# Substitutions in a minibinder against a Pseudomonas TrfB domain protein

The target is the TrfB transcriptional repressor protein domain-containing protein from Pseudomonas.

Target sequence: MKTGIDPMTEPIRMTLADFEASQAKLIKLSAEVNNLARLILVEGLPPTEAAAAVGMTKQNAYKHMKRVRALLHGLPANWVLMEAEWMPDWLAAETREKLKKEVEKIKNE

Starting binder sequence: SFANLTPEEALRHLERILSEVSRVHRRTKDPRKKKKYAAAIRHLEAAIRLVRENGEKMSSMELWDILFDINFKYDIFDIIKAAN

Co-folded model of the target and the binder:
């Protein structure tokens, strides 16, 4: 059983105050996903327990937390973290160039 | 932004986690848990190497993501709790 802040998880945790200040960034998330984020980042619940508490699988919780992570770091809500995959080199080059342009749009906003 | 990790802080946390998981791994008799802990140890060692070799090129977000991913994927809270 976990009580209070565990020093092993400190670098991935938020204070409640910081989490509440971030709510404007998280406004488009469902209440379920917002609660998941609070349980993990503020309360420090293990991922399996946090997922169960909001009625989702650990796999879905992991996917949702990728969105939460992006939003908390100021990326748009529709950005996703992709897994590494093999592809033709021309497609990789094209994707990198397109991504560079999207990143520039964020920096110039 | 809440994620203000330096490479030194990230290494400190990774090394602490590695130490605790290694201790639990040595004491664990359950084959499934032992396999899971060994996988976590390999990932932790690779992450430590990555940060040592490339830390000055890594953003706070990249460092945070490494720590978050390891913690989430291997249920580090559960491993450390078992080390009571």
């Amino acid at each position: 059983m976990k009580t209070g802040i565990d020093p092993m998880t400190e670098p991935i945790r938020m204070t409640l105050a910081d989490f509440e200040a971030s709510q404007a960034k998280l406004i488009k998330l469902s209440a379920e996903v917002n609660n998941l984020a609070r349980l993990i980042l503020v309360e420090g619940l293990p991922p399996t327990e946090a997922a169960a508490a909001v009625g989702m699988t650990k796999q879905n919780a992991y996917k949702h937390m990728k969105r939460v992570r992006a939003l908390l770091h100021g990326l748009p809500a529709n950005w996703v973290l992709m897994e590494a995959e093999w592809m033709p080199d021309w497609l990789a080059a094209e994707t990198r160039e397109k991504l560079k342009k999207e990143v520039e749009k964020i920096k110039n906003e | 932004s809440f994620a203000n990790l330096t490479p030194e802080e990230a290494l400190r946390h990774l090394e602490r986690i590695l130490s605790e998981v290694s201790r639990v791994h040595r004491r664990t008799k359950d084959p499934r848990k032992k396999k899971k802990y060994a996988a976590a140890i390999r990932h932790l060692e690779a992450a430590i190497r990555l940060v040592r070799e490339n830390g000055e090129k890594m953003s706070s977000m990249e460092l945070w993501d490494i720590l978050f991913d390891i913690n989430f994927k291997y249920d580090i809270f559960d491993i450390i709790k078992a080390a009571n």

All structures and binding outcomes here are computational estimates, and none has been measured.

## Trial 1: D69M

D69M is predicted to weaken binding, so the starting design remains the running best. Asp69, on binder helix 3, hydrogen bonds to target Tyr62. Methionine is a poor replacement for that acceptor, which may be why the variant cannot be placed reliably on the target.

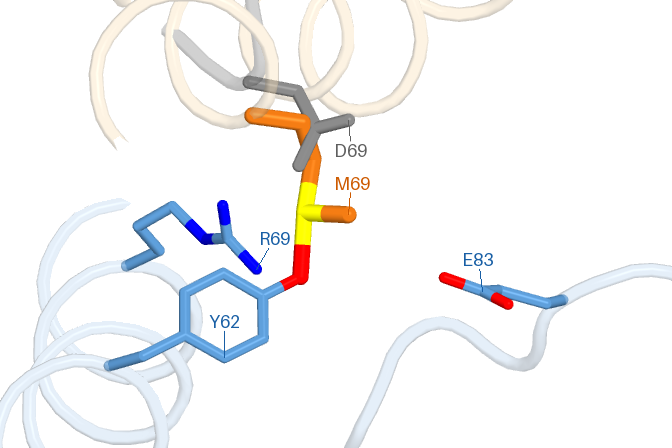
D69M, with the old side chain in gray, the new one in orange and target Tyr62, Arg69 and Glu83 in blue. Here and below, any dashes link polar atoms that lie close in one sampled model; the text counts only contacts that most of the models share.

## Trial 2: D65F

The calculation disfavors D65F. Binder Asp65, one turn earlier on helix 3, forms a salt bridge with target Arg69. With phenylalanine the binding geometry becomes uncertain, plausibly because a neutral ring cannot complement the arginine's charge.

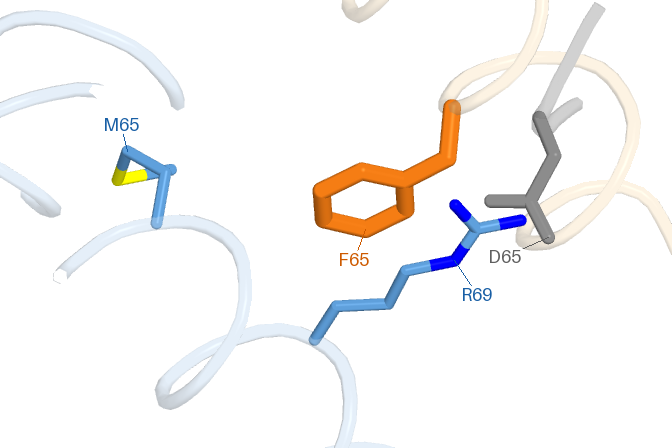
D65F beside target Met65 and Arg69.

## Trial 3: E20I

E20I is predicted to stabilize the complex and becomes the running best. On binder helix 1, Glu20 only grazes target Met8, and isoleucine similarly grazes target Thr9. The binder shifts, however: its His13 gains packing and a backbone hydrogen bond with target Met8, and its Phe2 reaches target His73. Binder Trp64 and Ile80 lose their packing against target Arg69 and Met8, respectively. The benefit may come from this repositioning, since the isoleucine itself makes so little contact.

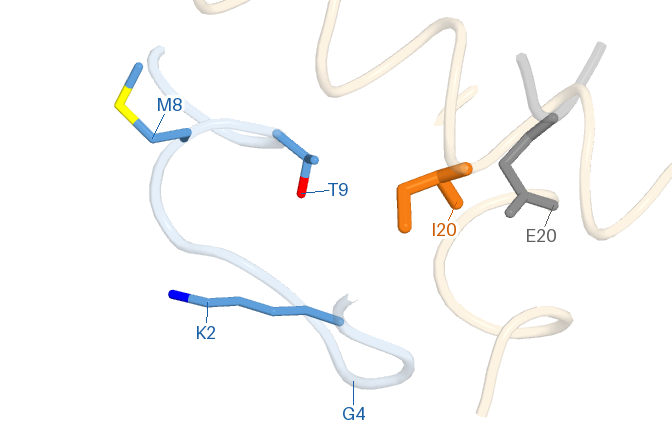
E20I with target Met8 and Thr9.

## Trial 4: I17V

I17V is strongly disfavored by the calculation. In the running best, Ile17 on helix 1 rests against target Thr9. Valine is just one carbon smaller, yet no dependable binding mode emerges, suggesting that the extra reach matters against this target loop.

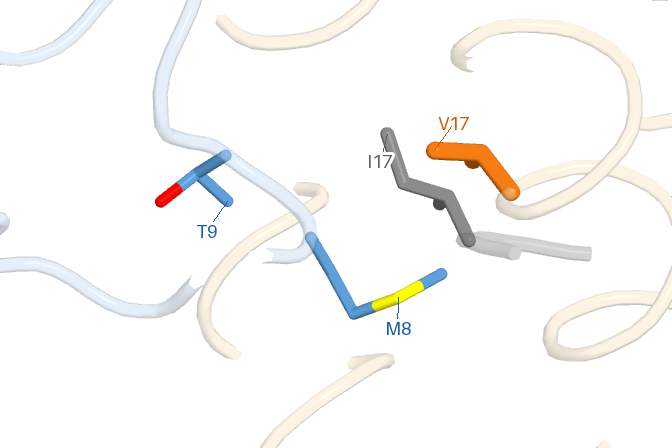
I17V near target Met8 and Thr9.

## Trial 5: F68L

Predicted binding is much weaker with F68L. Binder Phe68, on helix 3, sits among target Ile12, Tyr62, Met65 and Arg69, bridging a loop and a helical surface. The leucine variant has no convincing placement. Leucine is also hydrophobic, so the ring's size and flat shape probably count.

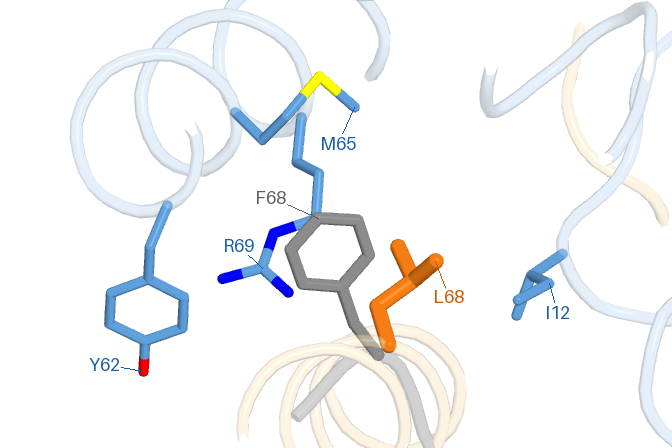
F68L among target Ile12, Tyr62, Met65 and Arg69.

## Trial 6: F77P

The calculation favors F77P, which is carried forward with E20I. Phe77 on binder helix 4 contacts target Glu10, Ile12, Arg13, Ile40, Gly44 and Pro46, whereas proline keeps only Pro46. As the binder resettles, its Phe2, Leu5 and Ile17 meet target Asp18, Pro11 and Met8, respectively. Proline often suits the start of a helix, and removing a bulky ring may let the rest of the interface fit better.

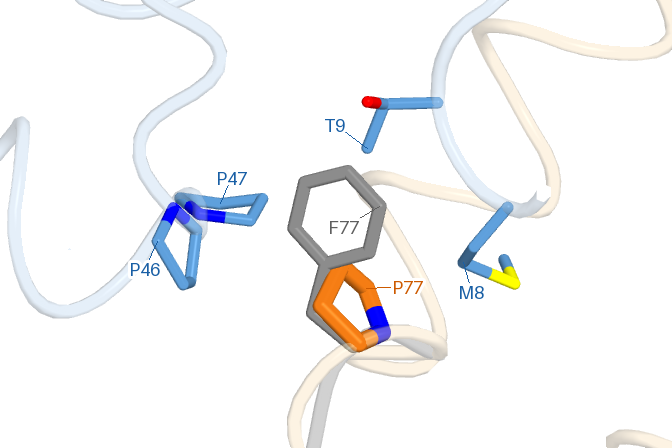
F77P with target Met8, Thr9, Pro46 and Pro47, the old binder superimposed on the new pose.

## Trial 7: H13E

H13E is predicted to destabilize the complex greatly. His13 on binder helix 1 lies against target Pro11, while glutamate puts a negative charge near target Asp6. Repulsion may drive the accompanying shift, in which binder Ile17 and Ile80 leave target Met8 and binder Phe2 leaves target Asp18.

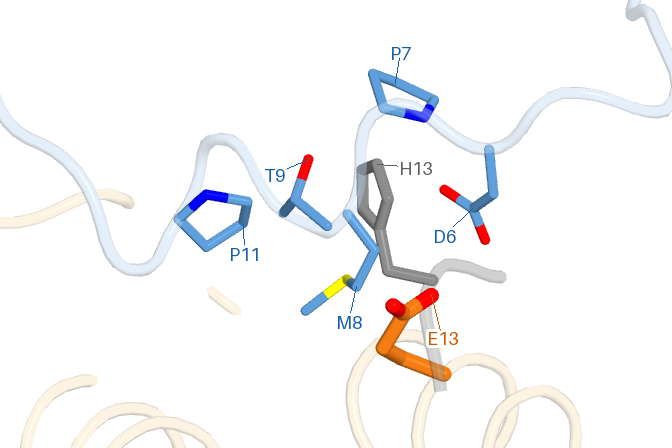
H13E alongside target Asp6, Pro7, Met8, Thr9 and Pro11.

## Trial 8: F72V

With F72V, predicted binding weakens sharply. Phe72 on binder helix 3 nestles among target Ile40, Pro47, Lys58, Ala61, Tyr62 and Met65, and its backbone hydrogen bonds to that lysine. Valine is probably too small to fill this largely nonpolar pocket, and the model no longer settles on a clear arrangement.

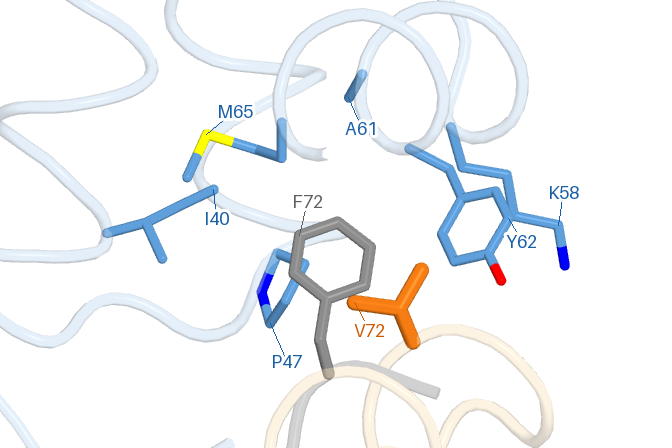
F72V amid target Ile40, Pro47, Lys58, Ala61, Tyr62 and Met65.

## Trial 9: F72R

F72R is heavily disfavored by the calculation, again without a reliable placement. Arginine has the length that valine lacks, but it would bring a positive charge into the nonpolar pocket, beside target Lys58.

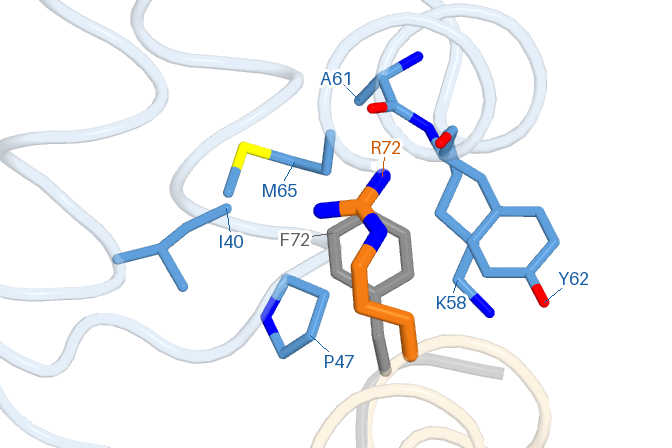
F72R with target Lys58, Tyr62 and their neighbors, the variant superimposed on the earlier design's pose.

## Trial 10: M61L

M61L is predicted to weaken binding substantially. Met61 on binder helix 3 spans target Leu72 and His73. Leucine keeps only His73, and binder Phe2 loses target Asp18. Methionine's flexible, unbranched chain may reach across this patch more easily.

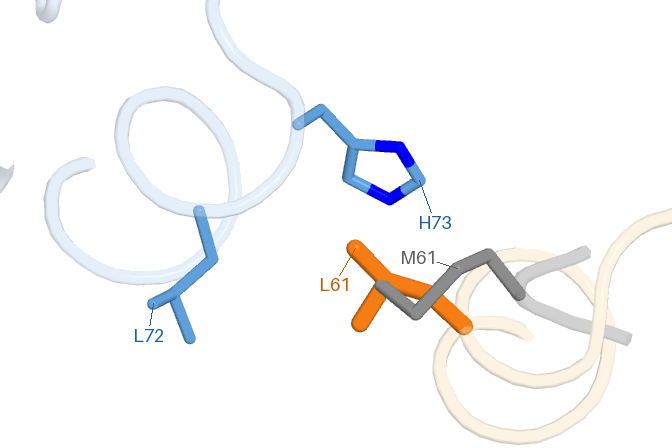
M61L facing target Leu72 and His73.

## Trial 11: I80T

The calculation strongly disfavors I80T. Ile80 on binder helix 4 leans on target Met8, whereas the smaller, polar threonine only brushes Met8 and Thr9. Binder Phe2, Leu5 and Met61 also lose target Asp18, Pro11 and Leu72, respectively, so this hydrophobic contact may help seat the whole binder.

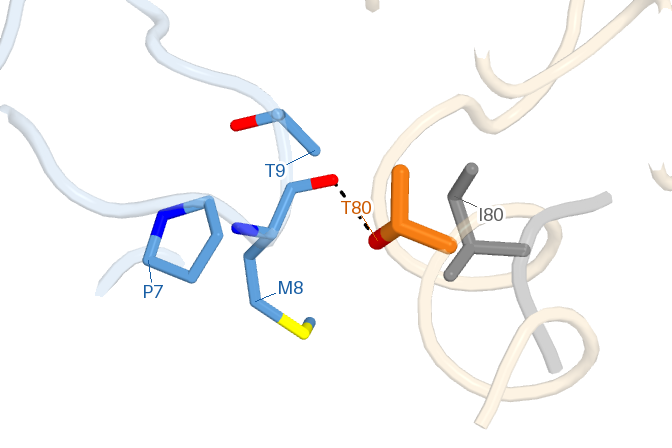
I80T near target Pro7, Met8 and Thr9.

## Trial 12: F2S

A large destabilization of the complex is predicted for F2S. Phe2, in the binder's N-terminal loop, contacts target Met14, Asp18 and Leu72. Serine offers little nonpolar surface and leaves the docking uncertain, suggesting that the ring anchors this end of the binder.

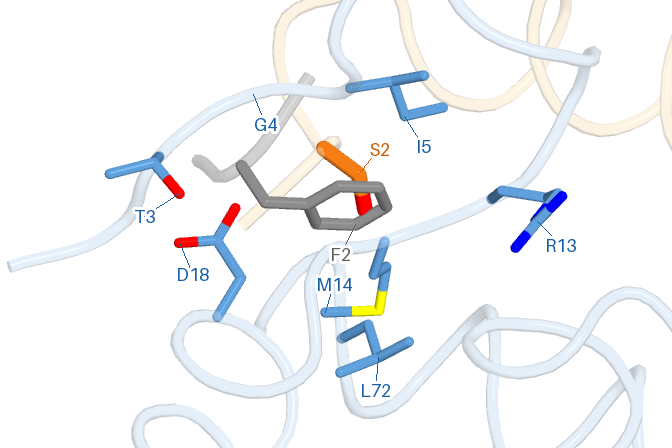
F2S with target residues including Met14, Asp18 and Leu72.

## Trial 13: M61E

M61E greatly weakens predicted binding. Like leucine, glutamate retains target His73 but not Leu72. Binder Phe2 also loses target Asp18 and Leu72, and binder Leu5 loses target Pro11. Since neutral leucine fares badly too, the loss of methionine's fit is a likelier shared cause than charge.

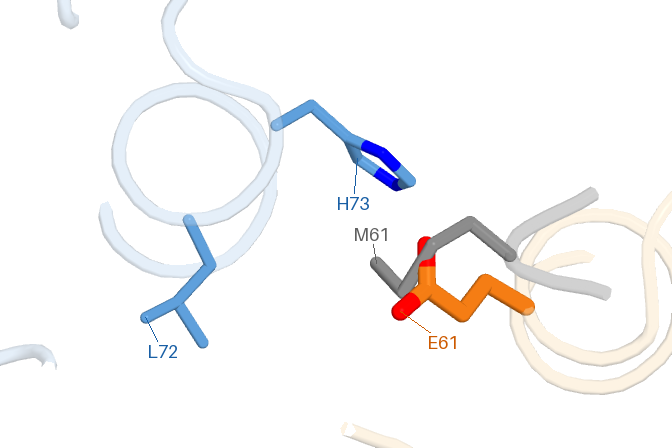
M61E beside target Leu72 and His73.

## Trial 14: D69N

D69N is strongly disfavored by the calculation. In the running best, Asp69 hydrogen bonds to target Tyr62, forms a salt bridge with target Arg69 and lies against both. Asparagine preserves size and can still hydrogen bond, yet gives no trustworthy complex. Together with D69M, this points to a need for the negative charge.

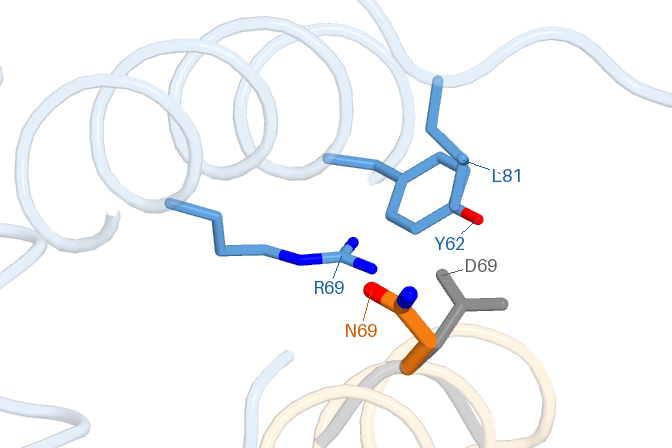
D69N with target Tyr62, Arg69 and Leu81, the variant superimposed on the earlier design's pose.

## Trial 15: F72W

F72W is predicted to destabilize the complex severely, leaving the binder's position unresolved. Tryptophan is aromatic, but its double ring may be too large for the pocket around target Ala61 and Met65. With smaller, charged and larger replacements all disfavored, the site appears closely matched to phenylalanine.

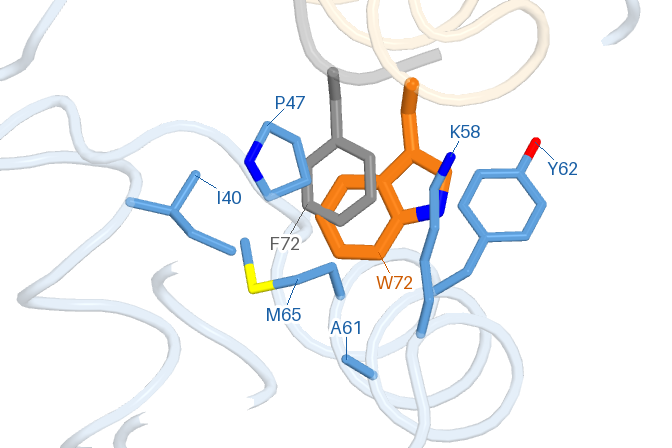
F72W among target Ile40, Pro47, Lys58, Ala61, Tyr62 and Met65.

## Trial 16: D78R

Much weaker binding is predicted for D78R. Asp78 on binder helix 4 makes only glancing contact with target Pro46 and Thr48, yet the arginine variant cannot be docked with confidence. These contacts do not explain so large an effect.

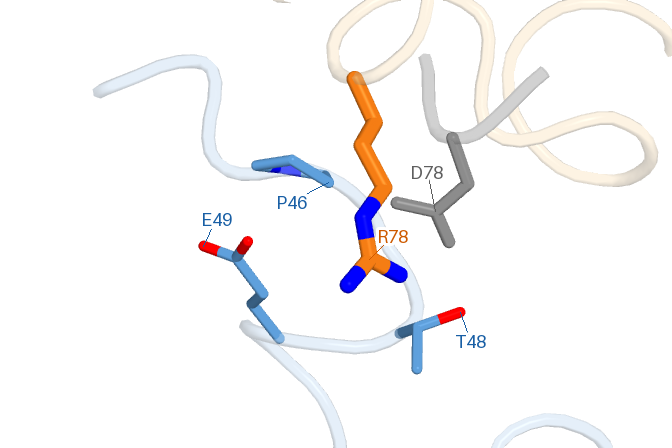
D78R near target Pro46, Thr48 and Glu49.

## Trial 17: K73L

K73L is predicted to strengthen binding and joins E20I+F77P in the running best. Lys73 on binder helix 3 touches target Tyr62 and forms a salt bridge with target Glu83. Leucine gives up both, keeping only the backbone hydrogen bond to target Lys58.

The binder shifts, so that its Phe2 trades target Asp18 for His73 and its His13 regains packing and a backbone hydrogen bond with target Met8. Binder Leu5 and Ile17 lose target Pro11 and Met8, respectively. These changes reverse those seen with F77P, yet both substitutions are favored, so the contacts alone do not explain the gain.

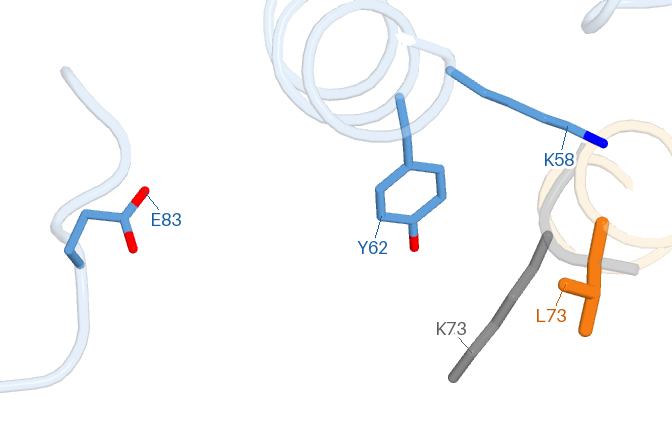
K73L with target Lys58, Tyr62 and Glu83.

## Trial 18: D78L

D78L leaves predicted binding essentially unchanged and is not carried forward. Both aspartate and leucine rest against target Pro46, although binder Pro77 loses target Leu45 in the variant. The negative charge seems dispensable here, so the D78R penalty may reflect arginine itself, though that trial used an earlier running best.

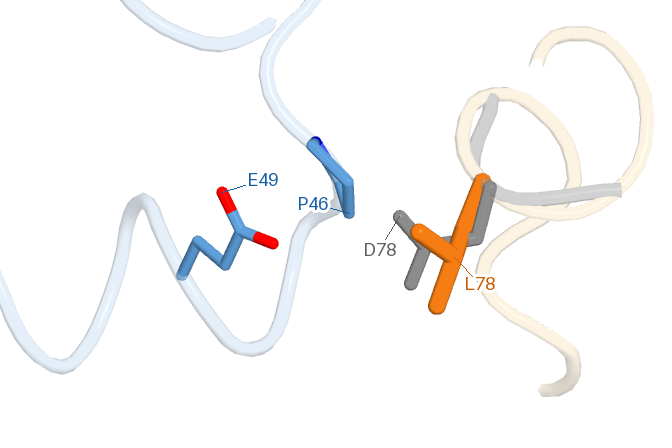
D78L beside target Pro46 and Glu49.

## Trial 19: D75F

The calculation heavily disfavors D75F. Asp75, in the loop between binder helices 3 and 4, touches target Pro46, hydrogen bonds to the backbone and side chain of target Thr48, and forms a salt bridge with target Lys58. Phenylalanine instead lies against target Pro11, Leu45, Pro46 and Pro47.

In the shifted complex, binder Asp65 and Asp69 pair with target Lys66, but binder Phe2 loses target Leu72, and binder His13 loses its hydrogen bond to target Met8 and its packing with Pro11. The new contacts apparently cannot make up for these losses and the aspartate's polar network.

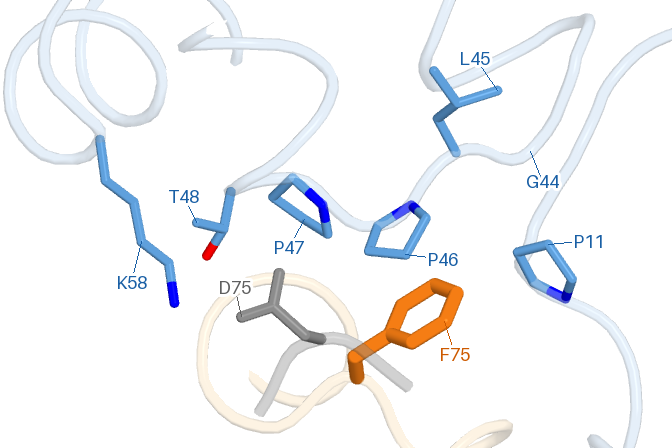
D75F with target Pro11, Leu45, Pro46, Pro47, Thr48 and Lys58.

## The final design: E20I+F77P+K73L

The best variant in the series is E20I+F77P+K73L, which the calculation favors over the starting design by a large margin.

Final binder sequence: SFANLTPEEALRHLERILSIVSRVHRRTKDPRKKKKYAAAIRHLEAAIRLVRENGEKMSSMELWDILFDINFLYDIPDIIKAAN

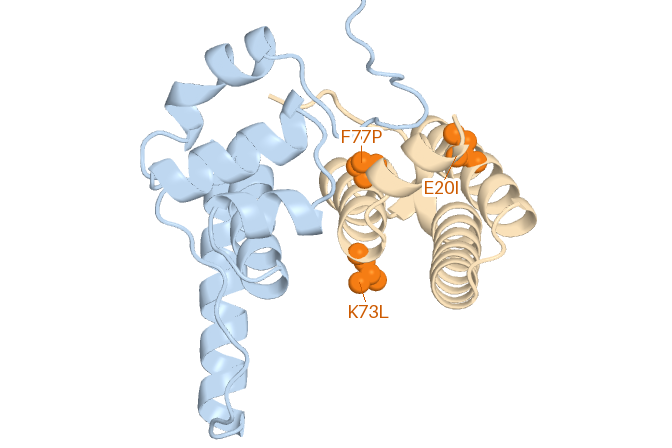
The final complex, with the target in pale blue, the binder in pale orange and the E20I+F77P+K73L side chains as orange spheres.

## What this target wants from a binder

The predictions favor an aromatic center on binder helix 3, with Phe68 and Phe72 against the surface around target Tyr62 and Met65. They also favor aspartates around that center: binder Asp65 for target Arg69, binder Asp69 for target Tyr62, and binder Asp75 for target Thr48 and Lys58.

Farther out, binder Phe2 and Met61 are preferred for covering the region around target Leu72 and His73, while binder His13, Ile17 and Ile80 line the target's N-terminal loop. Binder Ile20, Pro77 and Leu73 are favored despite making little direct contact, perhaps through how they seat the binder. Binder position 78 accepts aspartate or leucine.

In the binder, the predictions argue against resizing the central rings, neutralizing Asp65, Asp69 or Asp75, shrinking the hydrophobic side chains at positions 2, 17 and 80, or exchanging Met61 for leucine or glutamate. They also disfavor arginine at binder positions 72 and 78, and a negative charge at binder position 13, close to target Asp6.